# Substitutions in a minibinder against a DUF6471 protein

A lone tryptophan, with a glutamate beside it, stands out in a binding site rich in phenylalanine and leucine. The site belongs to a DUF6471 domain-containing protein from Ralstonia pickettii, and the binder is a helical miniprotein of 63 residues. All structures and binding effects described here are predicted by computation, and none has been measured at the bench.

Target sequence, possibly one domain of the protein: MGVPESVRGAESKIQRGSFRFSFFIQILKALDSEYPAQWEPYLETDDSWETAAARILRHELDASDMDIHTFAMRLSEMEISIEAETLESIVSLGEFPFSLVLQLSSFAPVSQLCRFVDQKDIEETAGIR

Starting binder: PSKEERLLQAFRELVNQGDEPDREELQEILSQMKAEGNPELMRRFIREAARAALRAFRAQQQQ

Folding the sequences together gives this model.
Amino acid sequence: MGVPESVRGAESKIQRGSFRFSFFIQILKALDSEYPAQWEPYLETDDSWETAAARILRHELDASDMDIHTFAMRLSEMEISIEAETLESIVSLGEFPFSLVLQLSSFAPVSQLCRFVDQKDIEETAGIR
Amino acid sequence: PSKEERLLQAFRELVNQGDEPDREELQEILSQMKAEGNPELMRRFIREAARAALRAFRAQQQQ
């Protein structure tokens, strides 16, 4: 009998949106966790988790000499279509999913992100061998 | 199942429920994890959260 597990897996394992990067920030701060050194200035403030998330992602874009327009173009090369204005809005509001940070890292590796997830797995997911 | 295993299970269920988990429920789980004082448990939680985001990324590539 063909195994219906692939159907069950698709129905129960398909994530309806990934959780926001700001939730990951909440986790890191609540556990006093080690995090990438370049994130420290944005985590040692009284700012909201969303503000910290926005500043962190902007920092990582700046570190790779990437503006929002270039980021949108690189995402489209991965078949992720988003208008630059829309991308700028979600980045500035800090309301983007954590998966967006992984997508950035797939073509512009984020320093020390490997302490959380292997870069090999990120590149494999993006279709980069 | 041990208290640590139940806490890991609750956390995993919470971070996989979508892009807006209940922040108060998340904070309560995190407070209990912090009270356990187990650095390895905390590292596992953080890696579980990152793996959930990777699974979401993978799912996006299949849409």

The binder's second helix lies along target Phe23, Gln26, Ile27 and Leu31, while its third crosses target Phe24, Phe98, Leu102 and Phe116. Each round starts from the best design so far, and substitutions carry forward only with a predicted gain.

## Round 1: p.Glu20Asp, p.Arg23Ala, p.Ala56Pro, p.Gln60Glu

Together these substitutions give a large predicted loss. In binder helix 2, Arg23 packs against target Phe23 and Trp49, hydrogen-bonds to Ser22 and Gln26, and pairs with Glu50; alanine keeps none of this. Binder Asp20 retains the salt bridge to target Arg20, but Glu60 drops the bond to target Gln103, and proline may strain helix 3. The cost cannot be assigned to any one change.

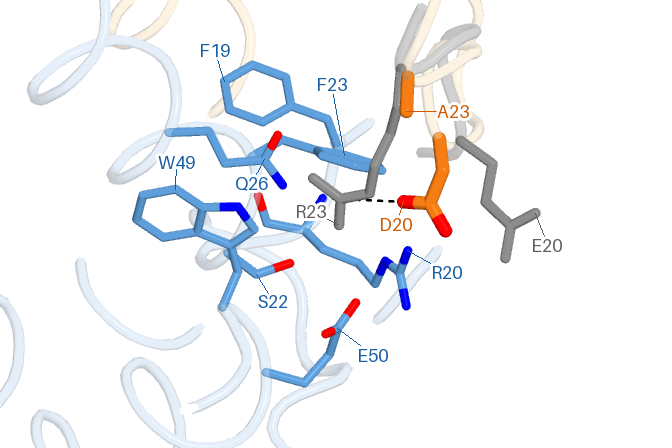
Binder p.Glu20Asp and p.Arg23Ala, with old side chains gray and new ones orange, near target Arg20, Trp49 and Glu50 in blue. Throughout, dashed lines are the polar contacts of just the one model drawn; the text counts only contacts that most of the models share.

## Round 2: p.Phe57Trp

Tryptophan for Phe57 in binder helix 3 leaves predicted binding about the same. The larger ring keeps target Met78, Leu102, Gln103, Thr125 and Ala126 as neighbours and adds Ile122. Binder Gln61 gains a hydrogen bond while Gln60 loses one, so the effects may cancel.

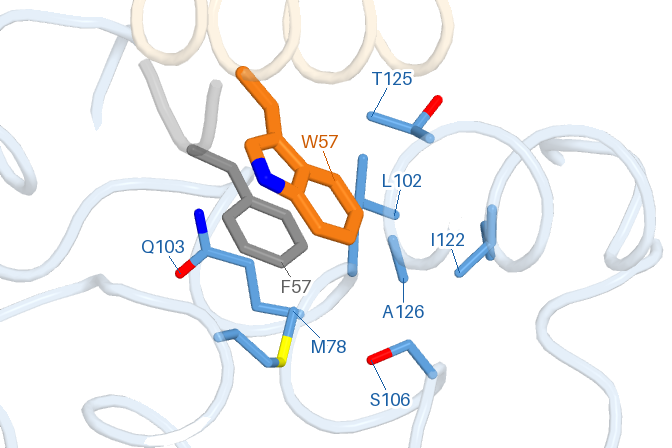
Binder p.Phe57Trp among target Met78, Leu102 and Ile122.

## Round 3: p.Glu20Gln, p.Ala50Asn, p.Ala53Val, p.Ala56Tyr

A large predicted loss follows this set. The binder cannot be placed reliably, so contacts offer no explanation. Three helix 3 alanines grow at once, and crowding is plausible where binder Ala50 and Ala53 originally meet target Phe98.

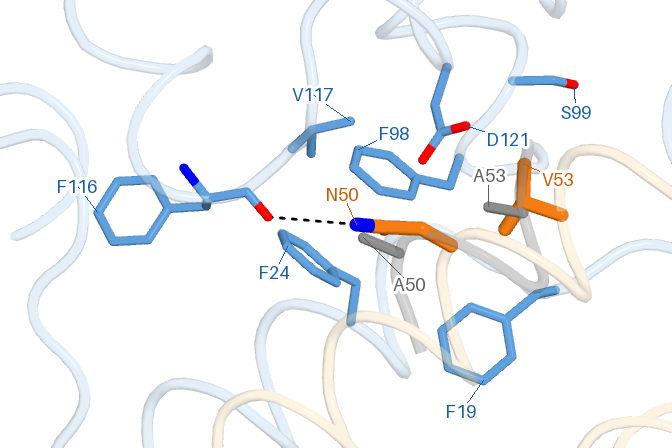
Binder p.Ala50Asn and p.Ala53Val with target Phe24, Phe98 and Phe116.

## Round 4: p.Ile46Val

Trimming Ile46 to valine in binder helix 3 brings a predicted gain. Valine still rests against target Phe24, Leu28 and Phe116 but no longer reaches Leu31. Farther off, binder Arg23 gains a hydrogen bond to the backbone of target Ser22, though it also nears the like-charged target Arg20. The smaller hydrophobic group may let the binder settle more comfortably. Val46 is carried forward.

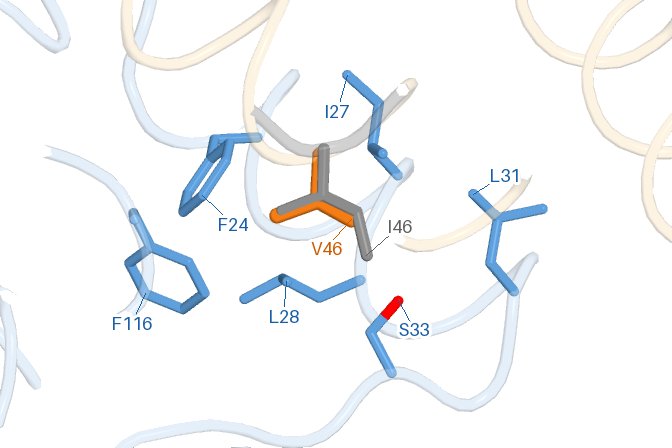
Binder p.Ile46Val among target Phe24, Leu28, Leu31 and Phe116.

## Round 5: p.Asp19Gly

The prediction hardly moves when glycine replaces Asp19 in the binder loop before helix 2. Neither residue holds a lasting contact with the target, which probably explains why the carboxylate is dispensable.

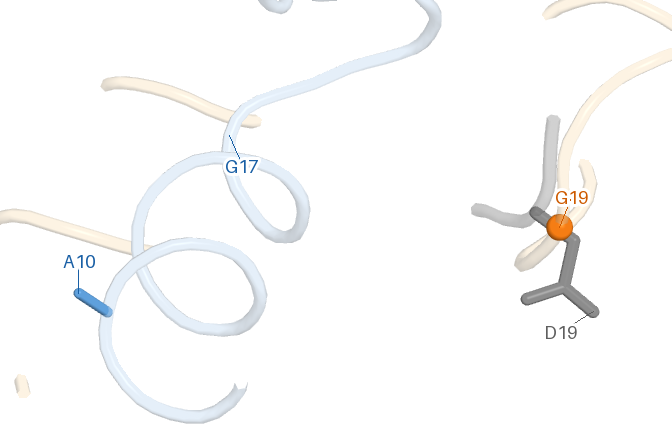
Binder p.Asp19Gly with target Ala10 and Gly17.

## Round 6: p.Arg23Gln

Glutamine in place of binder Arg23 causes a large predicted loss. It still hydrogen-bonds to target Gln26, but gives up the Glu50 salt bridge, the bonds to Ser22 and the packing against Phe23 and Trp49. A shorter, neutral amide apparently cannot replace arginine's combination of reach, charge and flat packing surface.

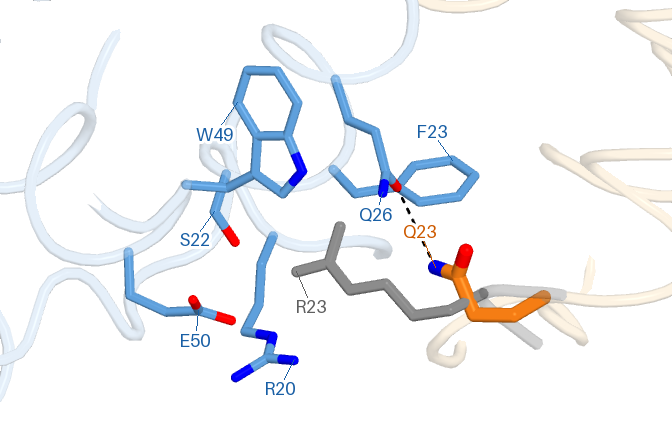
Binder p.Arg23Gln beside target Ser22, Gln26, Trp49 and Glu50.

## Round 7: p.Val46Phe

With phenylalanine at binder position 46, the predicted loss is large. The ring keeps valine's partners and adds target Ile27, Leu31 and Ser33, yet binder Arg23 loses its hydrogen bonds to target Ser22. Bulk here may push the binder out of position, so touching more residues need not mean fitting better.

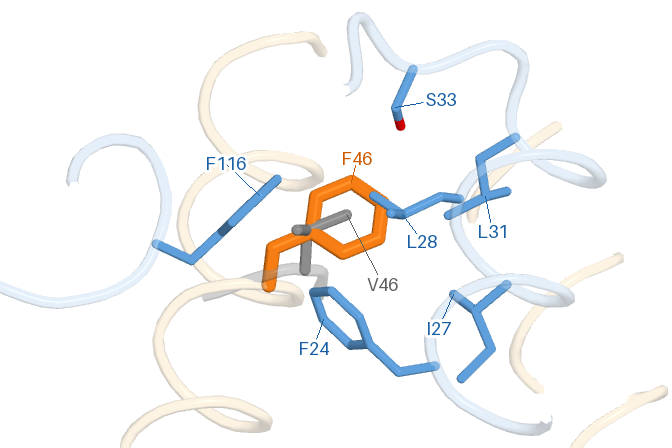
Binder p.Val46Phe among target Phe24, Ile27, Leu31 and Ser33.

## Round 8: p.Glu20Gln

Changing binder Glu20 to glutamine is essentially neutral in the prediction. This loop residue trades its salt bridge with target Arg20 for a hydrogen bond and still lies against Arg20 and Phe23. The negative charge seems unnecessary, though Glu20 stays in the best design so far.

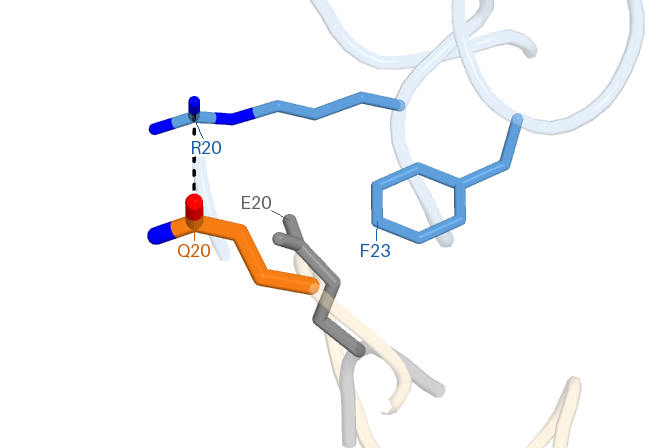
Binder p.Glu20Gln beside target Arg20 and Phe23.

## Round 9: p.Met42Leu

Leucine for Met42 in binder helix 3 produces a predicted loss. Both side chains touch target Leu31, but neighbouring binder Phe45 now loses its own contact with that residue. Flexible, unbranched methionine may share this surface more easily than leucine does.

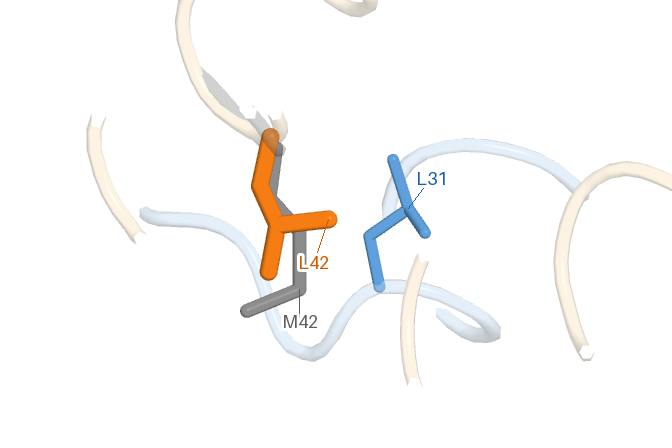
Binder p.Met42Leu next to target Leu31.

## Round 10: p.Ala50Ile

Enlarging binder Ala50 to isoleucine leads to a large predicted loss. From the middle of helix 3, it adds target Phe24 and Val117 to alanine's partners, Phe98 and Phe116, while binder Arg23 loses some contact with target Ser22. A methyl group probably allows a close approach that a branched side chain obstructs.

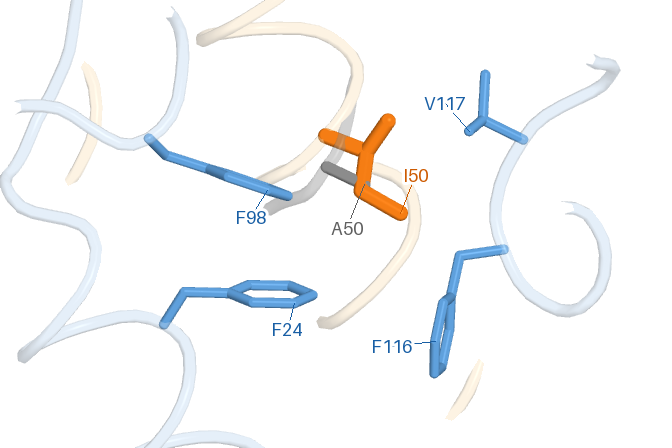
Binder p.Ala50Ile among target Phe24, Phe98, Phe116 and Val117.

## Round 11: p.Leu26Asn, p.Phe45Trp, p.Val46Ile, p.Phe57Ser

The result of this combination is a large predicted loss. The binder shifts, and its Asn26 and Trp45 hold no stable contacts, whereas Leu26 covers target Phe23, Gln26 and Ile27 and Phe45 meets target Leu31. Binder Ser57 reaches only target Gln103, and Ile46 keeps valine's partners. Lost hydrophobic packing is a likely cause, although no substitution is isolated.

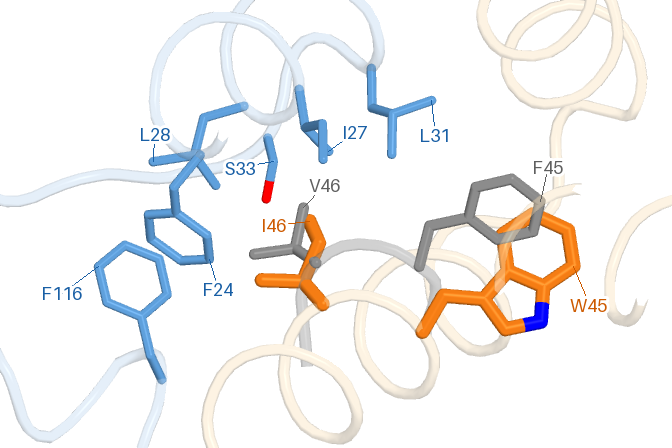
Binder p.Val46Ile and p.Phe45Trp near target Phe24, Leu28 and Leu31.

## Round 12: p.Gly18Asn, p.Gln27Ser, p.Arg47His, p.Ala50Glu

These changes add up to a large predicted loss. Binder Asn18 lacks glycine's backbone hydrogen bond to target Gly17, Ser27 keeps the bond to target Gln26, and His47 gives up an already faint contact. Binder Glu50 sets a carboxylate against target Phe24, Phe116 and Val117. Placing charge on this nonpolar patch may contribute.

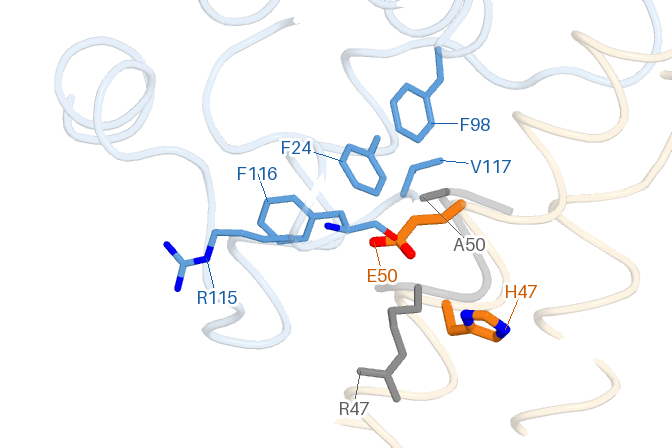
Binder p.Ala50Glu and p.Arg47His near target Phe24, Arg115 and Phe116.

## Round 13: p.Asp22Gln, p.Lys34Ala, p.Val46Arg, p.Ala49Gly

This variant shows a large predicted loss. No dependable bound arrangement emerges, so any explanation is conjecture. Binder Arg46 would bring bulk and charge to target Phe24, Leu28 and Phe116, Ala34 cannot keep lysine's salt bridge to target Asp32, and glycine may loosen helix 3.

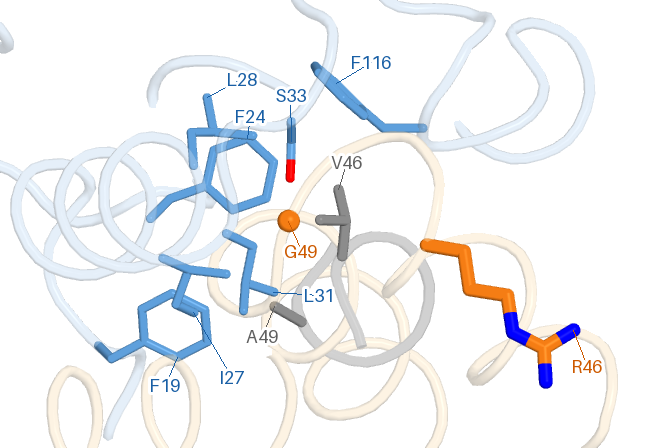
Binder p.Val46Arg and p.Ala49Gly, overlaid on the earlier design's pose, with target Phe19, Phe24 and Leu28.

## Round 14: p.Asp19Gly, p.Glu20Gln, p.Arg47Leu, p.Phe57Trp

Together these substitutions give a predicted gain. Binder Leu47 packs against target Phe116, which arginine only grazes, and Trp57 reaches target Ile122 as binder Leu54 withdraws from it. In the binder loop, Gly19 brushes target Phe19, while Gln20 exchanges the salt bridge for packing against Phe19 and a bond to the backbone of target Arg20.

Leucine suits an aromatic neighbour, and the other three changes are each about neutral alone. However, p.Arg47Leu is not tested by itself, so the benefit may depend on the combination. All four are carried forward.

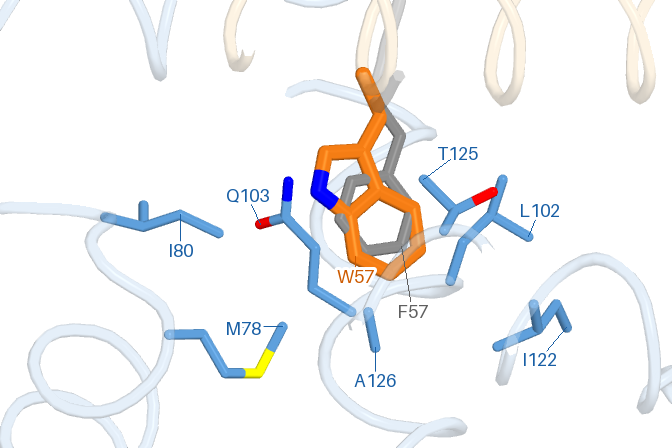
Binder p.Phe57Trp with target Met78, Leu102, Ile122 and Thr125.

## Round 15: p.Arg23Met, p.Ala50Phe, p.Arg58Lys, p.Gln61Tyr

A large predicted loss accompanies this group. Of arginine's partners, binder Met23 keeps only target Phe23, and Phe50 meets target Leu102 and Val117 instead of Phe98 and Phe116. Binder Lys58 loses a hydrogen bond to target Thr125, though both it and Tyr61 reach target Ile128. New contacts at the helix end apparently cannot offset the disruption elsewhere.

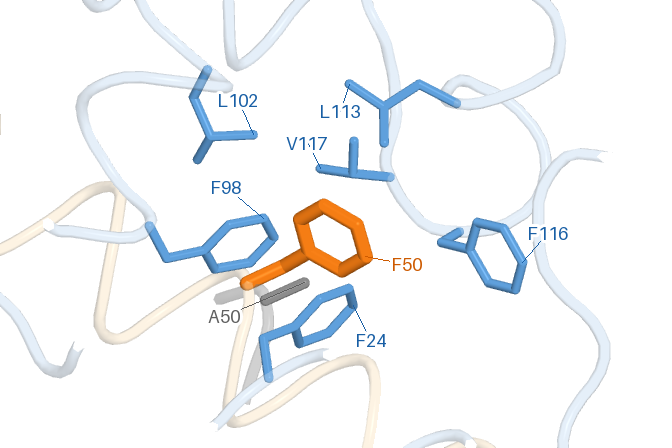
Binder p.Ala50Phe among target Phe98, Leu102, Phe116 and Val117.

## Round 16: p.Gln20Asp, p.Ala50Trp, p.Trp57His, p.Gln61Glu

For this set the predicted loss is large. Binder Asp20 restores the salt bridge to target Arg20, but His57 retains only target Leu102 and Gln103, and Glu61 lets go of target Thr125. Binder Trp50 spreads toward target Leu113 and Val117 and leaves Phe116. Too much bulk at position 50 and too little at 57 could both matter.

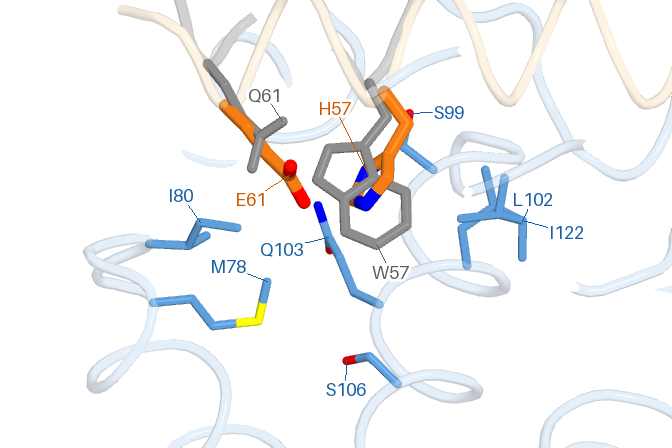
Binder p.Trp57His and p.Gln61Glu near target Met78, Leu102 and Gln103.

## Round 17: p.Gln60Glu

Glutamate for binder Gln60 makes no appreciable difference to predicted binding. Its hydrogen bond moves from the backbone of target Lys13 to that of Gly17, suggesting that this end of helix 3 can switch partners at little cost.

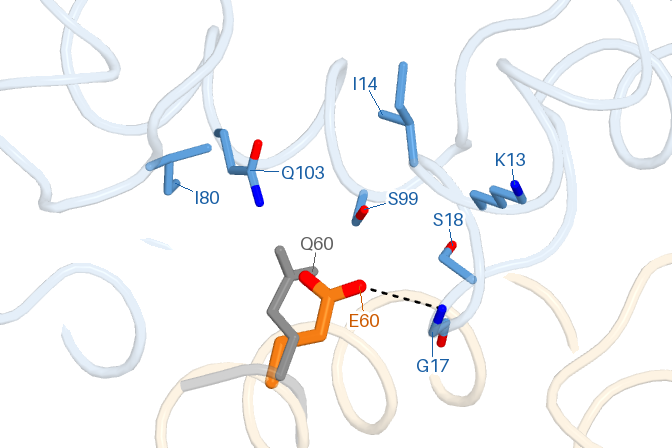
Binder p.Gln60Glu with target Lys13, Gly17 and Gln103.

## Round 18: p.Arg23Gln

Glutamine at binder position 23, now in the updated design, again incurs a large predicted loss. Only hydrogen bonding to target Gln26 survives, and binder Leu26 and Gln27 lose their own contacts with that residue. Arginine may therefore also hold its stretch of helix 2 in place.

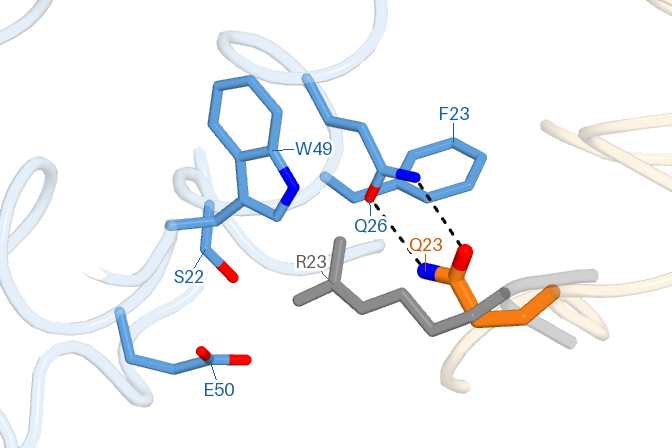
Binder p.Arg23Gln with target Phe23, Gln26, Trp49 and Glu50.

## Round 19: p.Gln61Leu

Predicted binding stays level when leucine replaces Gln61 near the binder's C-terminus. Leucine still touches target Thr125 but cannot hydrogen-bond to its backbone, so that bond seems to contribute little. Gln61 is retained.

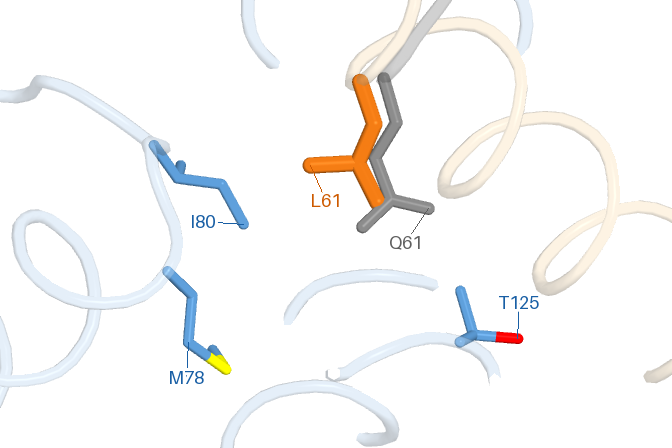
Binder p.Gln61Leu near target Met78, Ile80 and Thr125.

## The final design

The best design overall comes from round 14 and carries p.Asp19Gly, p.Glu20Gln, p.Ile46Val, p.Arg47Leu and p.Phe57Trp. It shows a large predicted gain over the start, and its interface is modelled with confidence.

Final binder: PSKEERLLQAFRELVNQGGQPDREELQEILSQMKAEGNPELMRRFVLEAARAALRAWRAQQQQ

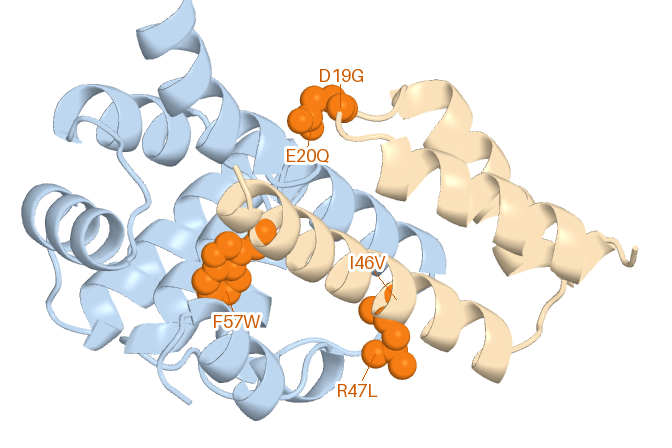
The whole final complex, with the target pale blue, the binder pale orange and side chains that differ from the start as orange spheres.

## What this target wants from a binder

The predictions favor arginine at binder position 23, where it engages target Ser22, Phe23, Gln26, Trp49 and Glu50. Hydrophobic packing continues through binder Leu26, Leu30, Met42 and Phe45 along the target helix from Phe23 to Leu31, with methionine preferred to leucine at 42.

Where helix 3 crosses target Phe24, Phe98 and Phe116, they favor small nonpolar side chains: valine at 46 and alanine at 50. Leucine at 47 fits alongside, although its support comes only from a combination. Binder position 57 accommodates phenylalanine or tryptophan against target Met78, Leu102 and Thr125, while binder positions 19, 20, 60 and 61 tolerate the single substitutions tried.

The predictions argue against replacing binder Arg23 or adding bulk at 46 or 50, even when that creates new contacts. Less certainly, since the evidence comes from combined changes, they also disfavor charge at 46 or 50 and smaller polar residues at 26 or 57.